Substitutions in a nanobody against LYR motif-containing protein 9

The target is LYR motif-containing protein 9, a small protein. Its site is a surface of helices on which aliphatic and aromatic side chains lie among charged and polar ones.

Target sequence: MAPLRGAELVQTPLQLYRYLLRCCRQLPTKGIQEHYKHAVRQSFQVHSDEDNPERIQQIIRRAIEDADWIMNKYKKQN

Starting nanobody: QVQLVESGGGLVQAGDSLRLACAASGITVSSYTMGWFRQAPGKEREYIARILSSDGSTYYADSVKGRYTISRDNAKNTAYLQMNSLKPEDTANYYCAASRLEWLAVLEGDYAYWGQGTQVTVSS

Predicted starting complex, target first:
């Protein structure tokens, strides 16, 4: 279950990158935002040469699930 | 039920290498993202490395990149942290941890299970 509008529209790595950065900007502190932004950038560097369509969709799905869990965690703390 | 037990810490000199081990029970290390954190005296716990359950990809904090290597041995149900070119500023209590997250497991709160820590002291 996606926490933000537009998650269902994410189909490409670039769209995923933009979506995850948008999720980061909603986190409660600048420190937390910067830690997760760094993780997002690093993950895309490691997987930048992936071209298998099914693998790309698995990566997208899992990254959105991670983001959903993290965003929900910080909403409960507020 | 879940236990993570770190070992391999000790006192070494600058420039030395050490290998830490994290023996797991109650979980299968290949089904979790395994991570290492460290905490120097008076500092907050710092993320340093993780190895993903999905594909075994490894990630490192900038402070240790190029010097540390995370790995796992599924037959032994154990994660490892190889630390090379150690510096006095690497002195810390080192913690193994396990998370169900993958790509974004970079903060302490992203990890569900923790070991007790093993002390690494690097003298000049």
């Amino acid at each position: 279950m996606a926490p933000l509008r537009g998650a269902e529209l994410v189909q490409t790595p670039l769209q995923l990158y933009r979506y995850l950065l948008r999720c980061c900007r909603q986190l409660p502190t600048k420190g937390i935002q910067e830690h997760y932004k760094h993780a997002v950038r690093q993950s895309f560097q490691v997987h930048s040469d992936e071209d298998n369509p099914e693998r790309i969709q698995q990566i997208i799905r899992r990254a959105i699930e991670d983001a959903d869990w993290i965003m929900n965690k910080y909403k409960k703390q507020n | 039920q879940v236990q993570l037990v770190e070992s391999g810490g000790g006192l070494v000199q600058a420039g030395d290498s050490l290998r830490l081990a994290c023996a797991a029970s109650g979980i299968t290390v290949s089904s979790y993202t395994m991570g290492w954190f460290r905490q120097a005296p008076g500092k907050e716990r710092e993320y340093i490395a993780r190895i993903l359950s999905s594909d075994g990809s490894t990630y490192y904090a900038d402070s240790v990149k190029g010097r540390y290597t995370i790995s796992r041995d599924n037959a032994k149900n154990t994660a490892y942290l190889q630390m090379n070119s150690l510096k006095p500023e690497d002195t810390a209590n080192y913690y193994c941890a396990a998370s169900r997250l993958e790509w974004l497991a970079v903060l302490e709160g992203d990890y569900a299970y923790w070991g007790q820590g093993t002390q690494v002291t690097v003298s000049s």

All structures and outcomes here are computed, not measured, and reflect how a structure prediction model rates each variant's interface. Numbering runs sequentially along each chain and follows no antibody scheme.

The binder starts with its CDR3 loop against target residues including Tyr36, Asp66 and Ile70, while CDR2 reaches Gln42, His47 and Arg55. Each variant is made from the parent, meaning the best design so far. Substituted residues are always the binder's, and the residues they touch are the target's.

The first variant has aspartate in place of Ser57, valine in place of Leu101 and aspartate in place of Leu107. Ser57 grazes Val46 and His47, Leu101 rests on Asp66, Trp69 and Ile70, and Leu107 covers Ile32, His35 and Tyr36. Relative to the parent, the combination is predicted to be detrimental to binding. The model cannot place it reliably, perhaps because a carboxylate suits Leu107's largely nonpolar patch poorly.

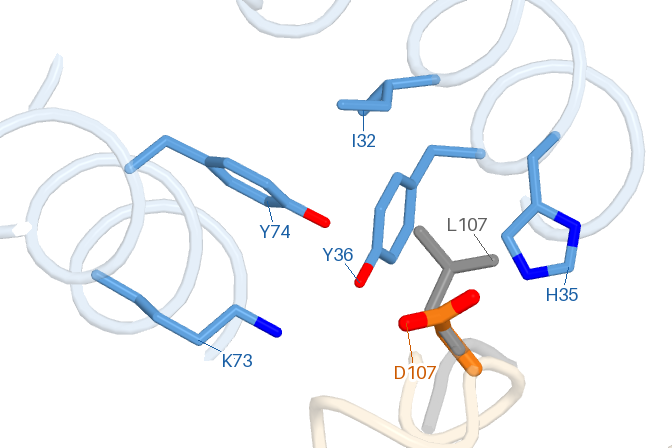
Aspartate in place of Leu107 near target Ile32, His35 and Tyr36, with the old side chain gray, the new one orange and target residues blue. The close-ups each come from a single predicted structure, whose polar contacts are dashed; the description keeps to bonds found in a majority of the models.

Next come histidine in place of Arg100, serine in place of Gly109 and aspartate in place of Ala112. Arg100 brushes Arg62, the Gly109 backbone hydrogen-bonds to Lys73, and Ala112 has no lasting contact. If tested, this variant should come out ahead, and it becomes the parent. His100 lies against Trp69 and hydrogen-bonds to it, while its backbone bonds to Arg62. Ser109 adds a hydrogen bond to Lys73, and Asp112 stays free of the target. The added contacts plausibly help, though their separate contributions are unknown.

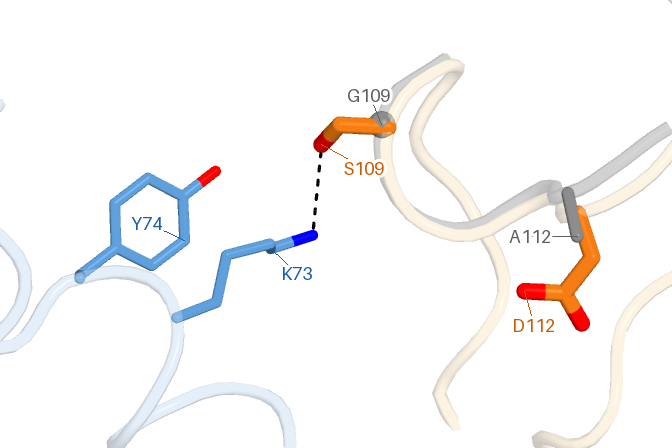
Serine in place of Gly109 and aspartate in place of Ala112, with target Lys73 and Tyr74.

Phenylalanine now replaces both His100 and Leu101, and tyrosine replaces Glu102. The first two touch Trp69, while Glu102 forms a salt bridge with Arg62. On this binder, the substitutions are predicted to make binding far looser. No dependable arrangement emerges, and consecutive large rings may simply crowd the loop.

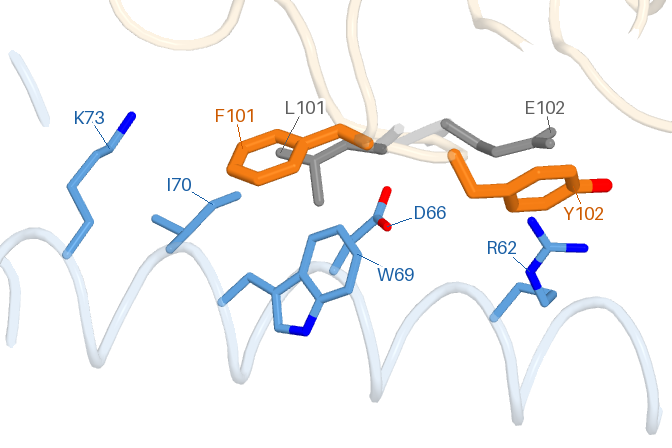
Phenylalanine in place of Leu101 and tyrosine in place of Glu102, with target Arg62, Asp66 and Trp69.

Another variant puts tyrosine in place of Leu101 and isoleucine in place of Leu104. Both leucines touch Asp66 and Ile70, and Leu104 also meets Tyr36 and Ala67. With this pair, the binder's modelled hold loosens greatly. The new contacts are uncertain. Tyrosine is bulkier than leucine and isoleucine branches nearer the backbone, so either could spoil the fit.

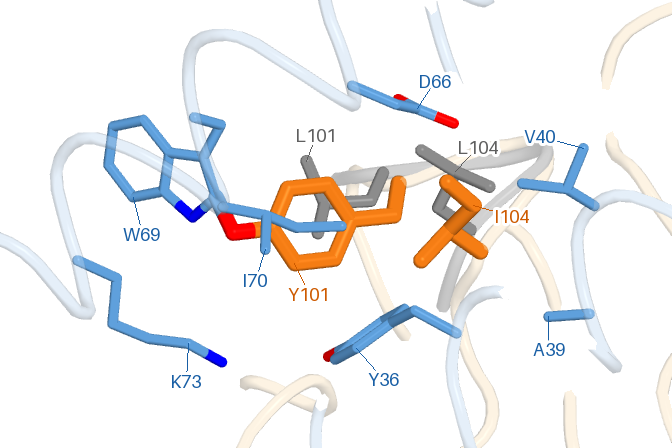
Isoleucine in place of Leu104 and tyrosine in place of Leu101, with target Tyr36, Asp66 and Ile70.

In CDR2, glycine replaces Ser57 and leucine replaces Tyr59. Ser57 skims His47, whereas Tyr59 hydrogen-bonds to it and lies across Gln42, Ser43 and Val46. The thing to know about this pair is that it greatly weakens the predicted interaction. The model settles on no clear placement. Leucine lacks tyrosine's ring and hydroxyl, and glycine may also make the loop too flexible.

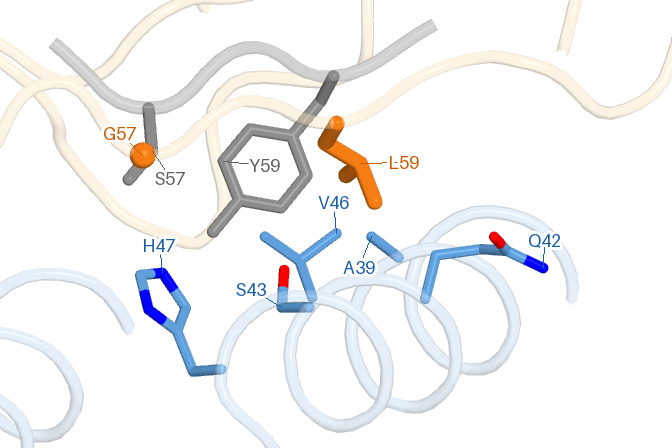
Leucine in place of Tyr59 and glycine in place of Ser57, with target Gln42, Val46 and His47.

The next variant has arginine in place of Leu52 and tryptophan in place of Leu104. Leu52 makes no regular contact, while Leu104 sits among Tyr36, Asp66, Ala67 and Ile70. The model reports greatly improved binding, and this becomes the parent. Trp104 keeps those neighbours, reaches Leu20, Ala39, Val40, Ser43 and Ala63, and hydrogen-bonds to the Ala63 backbone. Arg52 bonds to His47 but lies near the target's positive Arg55. Elsewhere in the binder, Trp103 and Val106 gain packing and Asp55 loses some, while His100 gives up its Trp69 hydrogen bond and Glu102 its salt bridge. The indole appears to fill a pocket between helices, though the gain belongs to the pair.

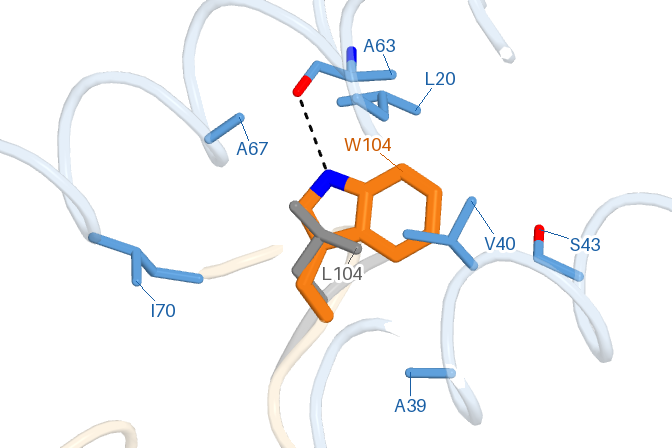
Tryptophan in place of Leu104, with target Leu20, Val40, Ala63 and Ile70.

Serine then replaces Arg52, which bonds to His47 beside Arg55. Relative to the parent, this is expected to be beneficial for binding, and it is carried forward. Ser52 has no persistent contact, but the binder's Glu102 regains its salt bridge to Arg62. Removing repulsion between like charges probably outweighs the lost hydrogen bond. This also suggests that Trp104 drives the preceding gain.

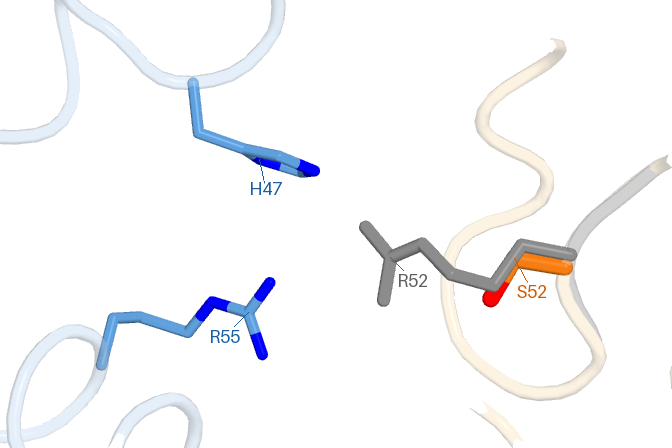
Serine in place of Arg52, with target His47 and Arg55.

Now glycine replaces Asp55 and phenylalanine replaces Trp103. Asp55 pairs with the target's Arg55, and Trp103 touches Ser43, His47, Ile59, Arg62, Ala63 and Asp66. If tested, this variant should come out about level with the parent, which stays. Gly55 loses the salt bridge, while Phe103 keeps Ile59, Arg62, Ala63 and a backbone bond to Asp66. The binder also loses the Glu102 salt bridge and some Leu107 packing, but gains packing at Ser109. A smaller aromatic ring seems to cover what matters here.

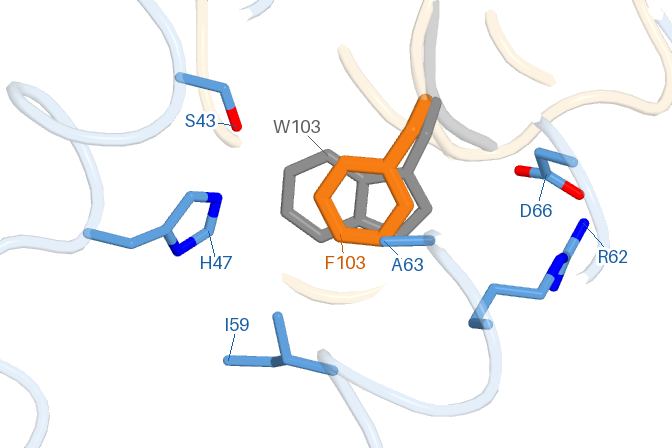
Phenylalanine in place of Trp103, with target Ile59, Arg62 and Ala63.

Phenylalanine in place of Leu107 is next paired with asparagine in place of Asp110. Both original residues lean on Tyr36, and Asp110 also hydrogen-bonds to it and forms a salt bridge with Lys73. For this pair, the prediction is much looser binding. The binder's position is unresolved. Losing the negative charge, enlarging the leucine, or both could be responsible.

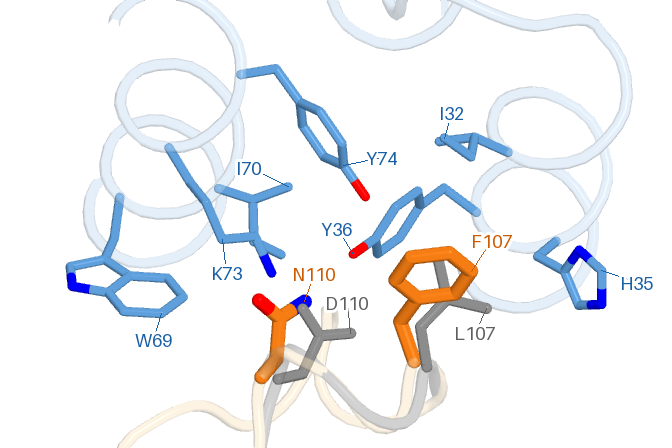
Phenylalanine in place of Leu107 and asparagine in place of Asp110, laid onto the parent's pose, with target Tyr36 and Lys73.

Serine replaces Val106, which nestles against His35, Tyr36 and Ala39. With this substitution, the computed hold on the target loosens sharply. Ser106 touches and hydrogen-bonds to His35 but leaves Tyr36 and Ala39. The binder's Trp104 also loses its packing against Ala63, and Leu107 parts from Ile32. Valine probably seats this stretch of loop through nonpolar contact that the new hydrogen bonds cannot replace.

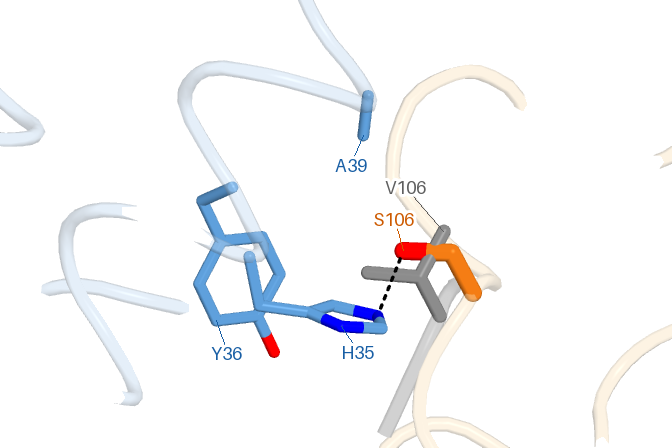
Serine in place of Val106, with target His35, Tyr36 and Ala39.

Phenylalanine now replaces both Leu107, the neighbour of Ile32, His35 and Tyr36, and Asp110, the partner of Tyr36 and Lys73. The thing to know is that this greatly weakens the modelled interaction. There is no trustworthy structure to inspect. Both variants carrying Phe107 also remove Asp110, so the two possible causes remain entangled.

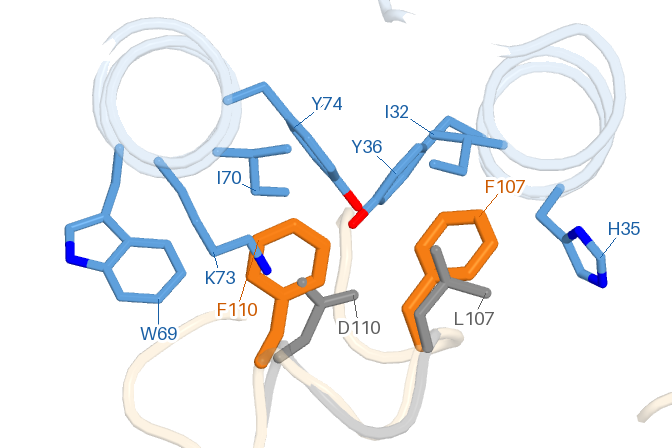
Phenylalanine in place of both Asp110 and Leu107, laid onto the parent's pose, with target Ile32, Tyr36 and Lys73.

The next variant has only serine in place of Tyr59, whose ring spans Gln42, Ser43 and Val46 and whose hydroxyl can reach His47. The model reports impaired binding. Ser59 hydrogen-bonds to Gln42 but loses the packing and the His47 bond. Together with the earlier leucine variant, this suggests that the surface prefers a broad ring with a polar tip.

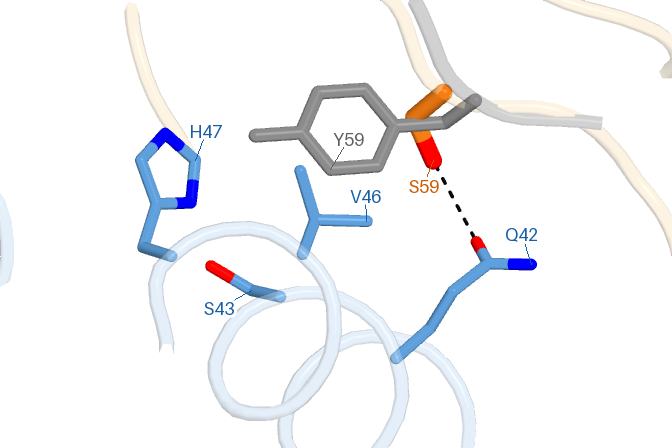
Serine in place of Tyr59, with target Gln42, Ser43, Val46 and His47.

Lysine replaces Leu101, which lies against Asp66, Trp69 and Ile70. Relative to the parent, this is predicted to be highly detrimental to binding. The model finds no convincing complex. Although lysine could in principle pair with Asp66, the position seems to need leucine's compact, nonpolar shape, consistent with the variants carrying valine, phenylalanine or tyrosine there.

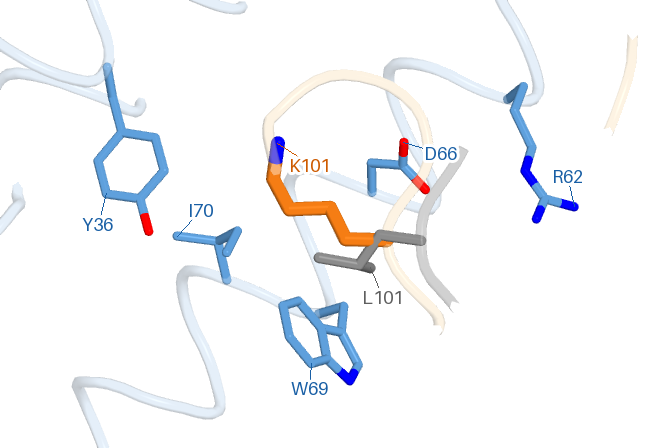
Lysine in place of Leu101, with target Asp66, Trp69 and Ile70.

Asparagine replaces Asp55, the binder's salt-bridge partner for target Arg55. If tested, it should come out roughly level with the parent, which is retained. Asn55 only grazes His47 and Arg55. As the glycine variant also suggests, this salt bridge seems dispensable, perhaps because water solvates the separated charges about as well.

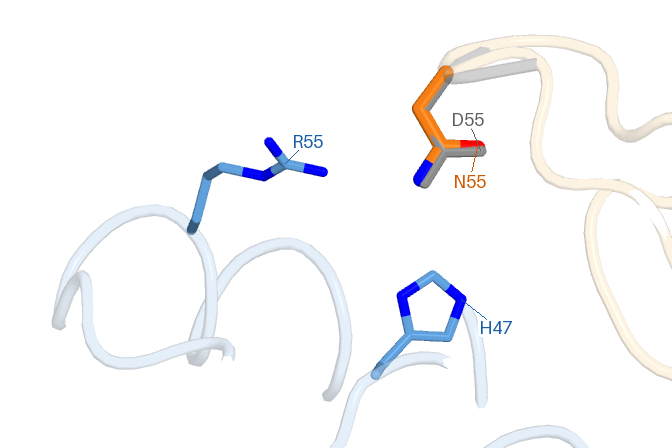
Asparagine in place of Asp55, with target His47 and Arg55.

Asparagine in place of Asp55 returns, alongside glycine in place of Val106 and serine in place of Asp110. The aspartates pair with Arg55 and Lys73 respectively, and Val106 touches His35, Tyr36 and Ala39. This variant is expected to bind far more loosely. Its contacts cannot be assigned with confidence. Since Asn55 alone is about neutral, the damage probably comes from binder position 106, 110 or both.

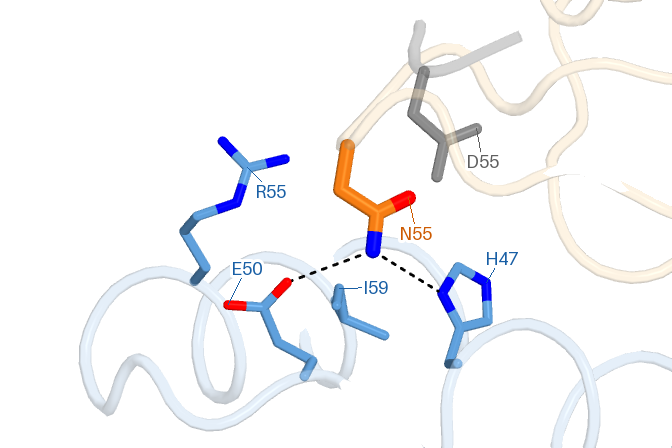
Asparagine in place of Asp55, with target His47, Glu50, Arg55 and Ile59.

Next, lysine replaces Glu102, valine replaces Trp104 and glutamate replaces Ser109. Glu102 pairs with Arg62, Trp104 reaches in toward Leu20, and Ser109 bonds to Lys73. With these substitutions, the predicted hold loosens greatly. Lys102 touches Arg62 without a salt bridge, Val104 packs against only Tyr36 and Ala39, and Glu109 bonds to Tyr74 while keeping its backbone link to Lys73. The binder's His100 and Trp103 lose contacts too. An emptied pocket and a positive charge beside Arg62 are both plausible causes.

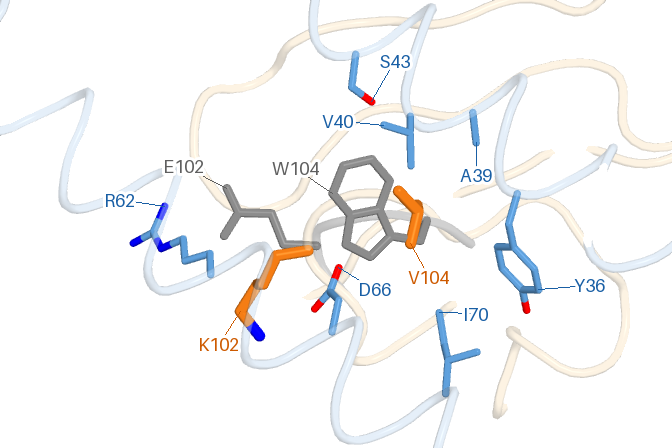
Valine in place of Trp104 and lysine in place of Glu102, with target Tyr36, Ala39 and Arg62.

Tyrosine replaces Ser57, threonine replaces Glu102 and methionine replaces Trp103. Ser57 hardly meets Val46 and His47, Glu102 pairs with Arg62, and Trp103 extends from Ser43 and His47 across to Asp66. The thing to know about this set is that it greatly weakens the computed interaction. Tyr57 presses against Val46 and His47, Thr102 bonds to Asp66, and Met103 keeps the same contacts as phenylalanine there. However, the binder's Tyr59 loses its bond to His47, and His100 its bond to Arg62. Crowding by Tyr57 or a shifted CDR3 may contribute, but the contacts single out no cause.

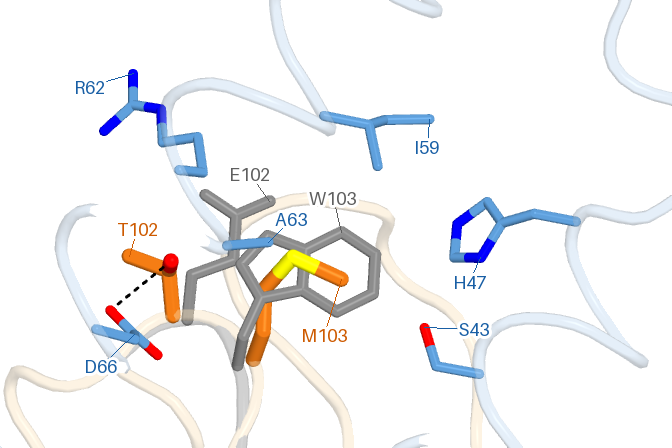
Methionine in place of Trp103 and threonine in place of Glu102, with target Ile59, Arg62 and Asp66.

The best design overall carries serine in place of Leu52, histidine in place of Arg100, tryptophan in place of Leu104, serine in place of Gly109 and aspartate in place of Ala112. It is predicted to bind far better than the starting nanobody, and its interface is modelled with confidence.

Final sequence: QVQLVESGGGLVQAGDSLRLACAASGITVSSYTMGWFRQAPGKEREYIARISSSDGSTYYADSVKGRYTISRDNAKNTAYLQMNSLKPEDTANYYCAASHLEWWAVLESDYDYWGQGTQVTVSS

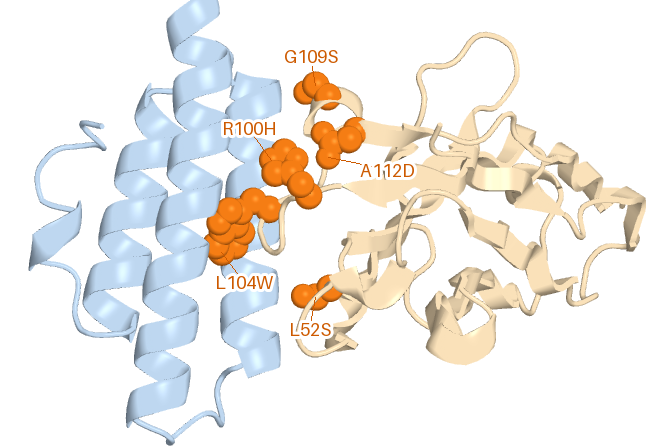
The final complex, with the target pale blue, the binder pale orange and side chains that differ from the start as orange spheres.

The predictions favor a binder whose CDR3 fits closely shaped nonpolar side chains against the target's helices. Tryptophan at binder position 104 reaches toward target Leu20 and bonds to the Ala63 backbone. Beside it, the binder's Leu101 covers Trp69 and Ile70, and Val106 sits on Tyr36 and Ala39. Binder position 103 appears to accept tryptophan or phenylalanine, and in CDR2 tyrosine is preferred at 59. The binder's Glu102, Leu107 and Asp110 look worth keeping, as do the hydrogen-bonding His100 and Ser109, although all of these are changed only in combination.

The predictions disfavor lysine at binder position 101, serine at 59 or 106, and a positive charge at 52 beside target Arg55, while the salt bridge from the binder's Asp55 appears optional. On this surface, they favor preserving snug packing over trading it for a new hydrogen bond.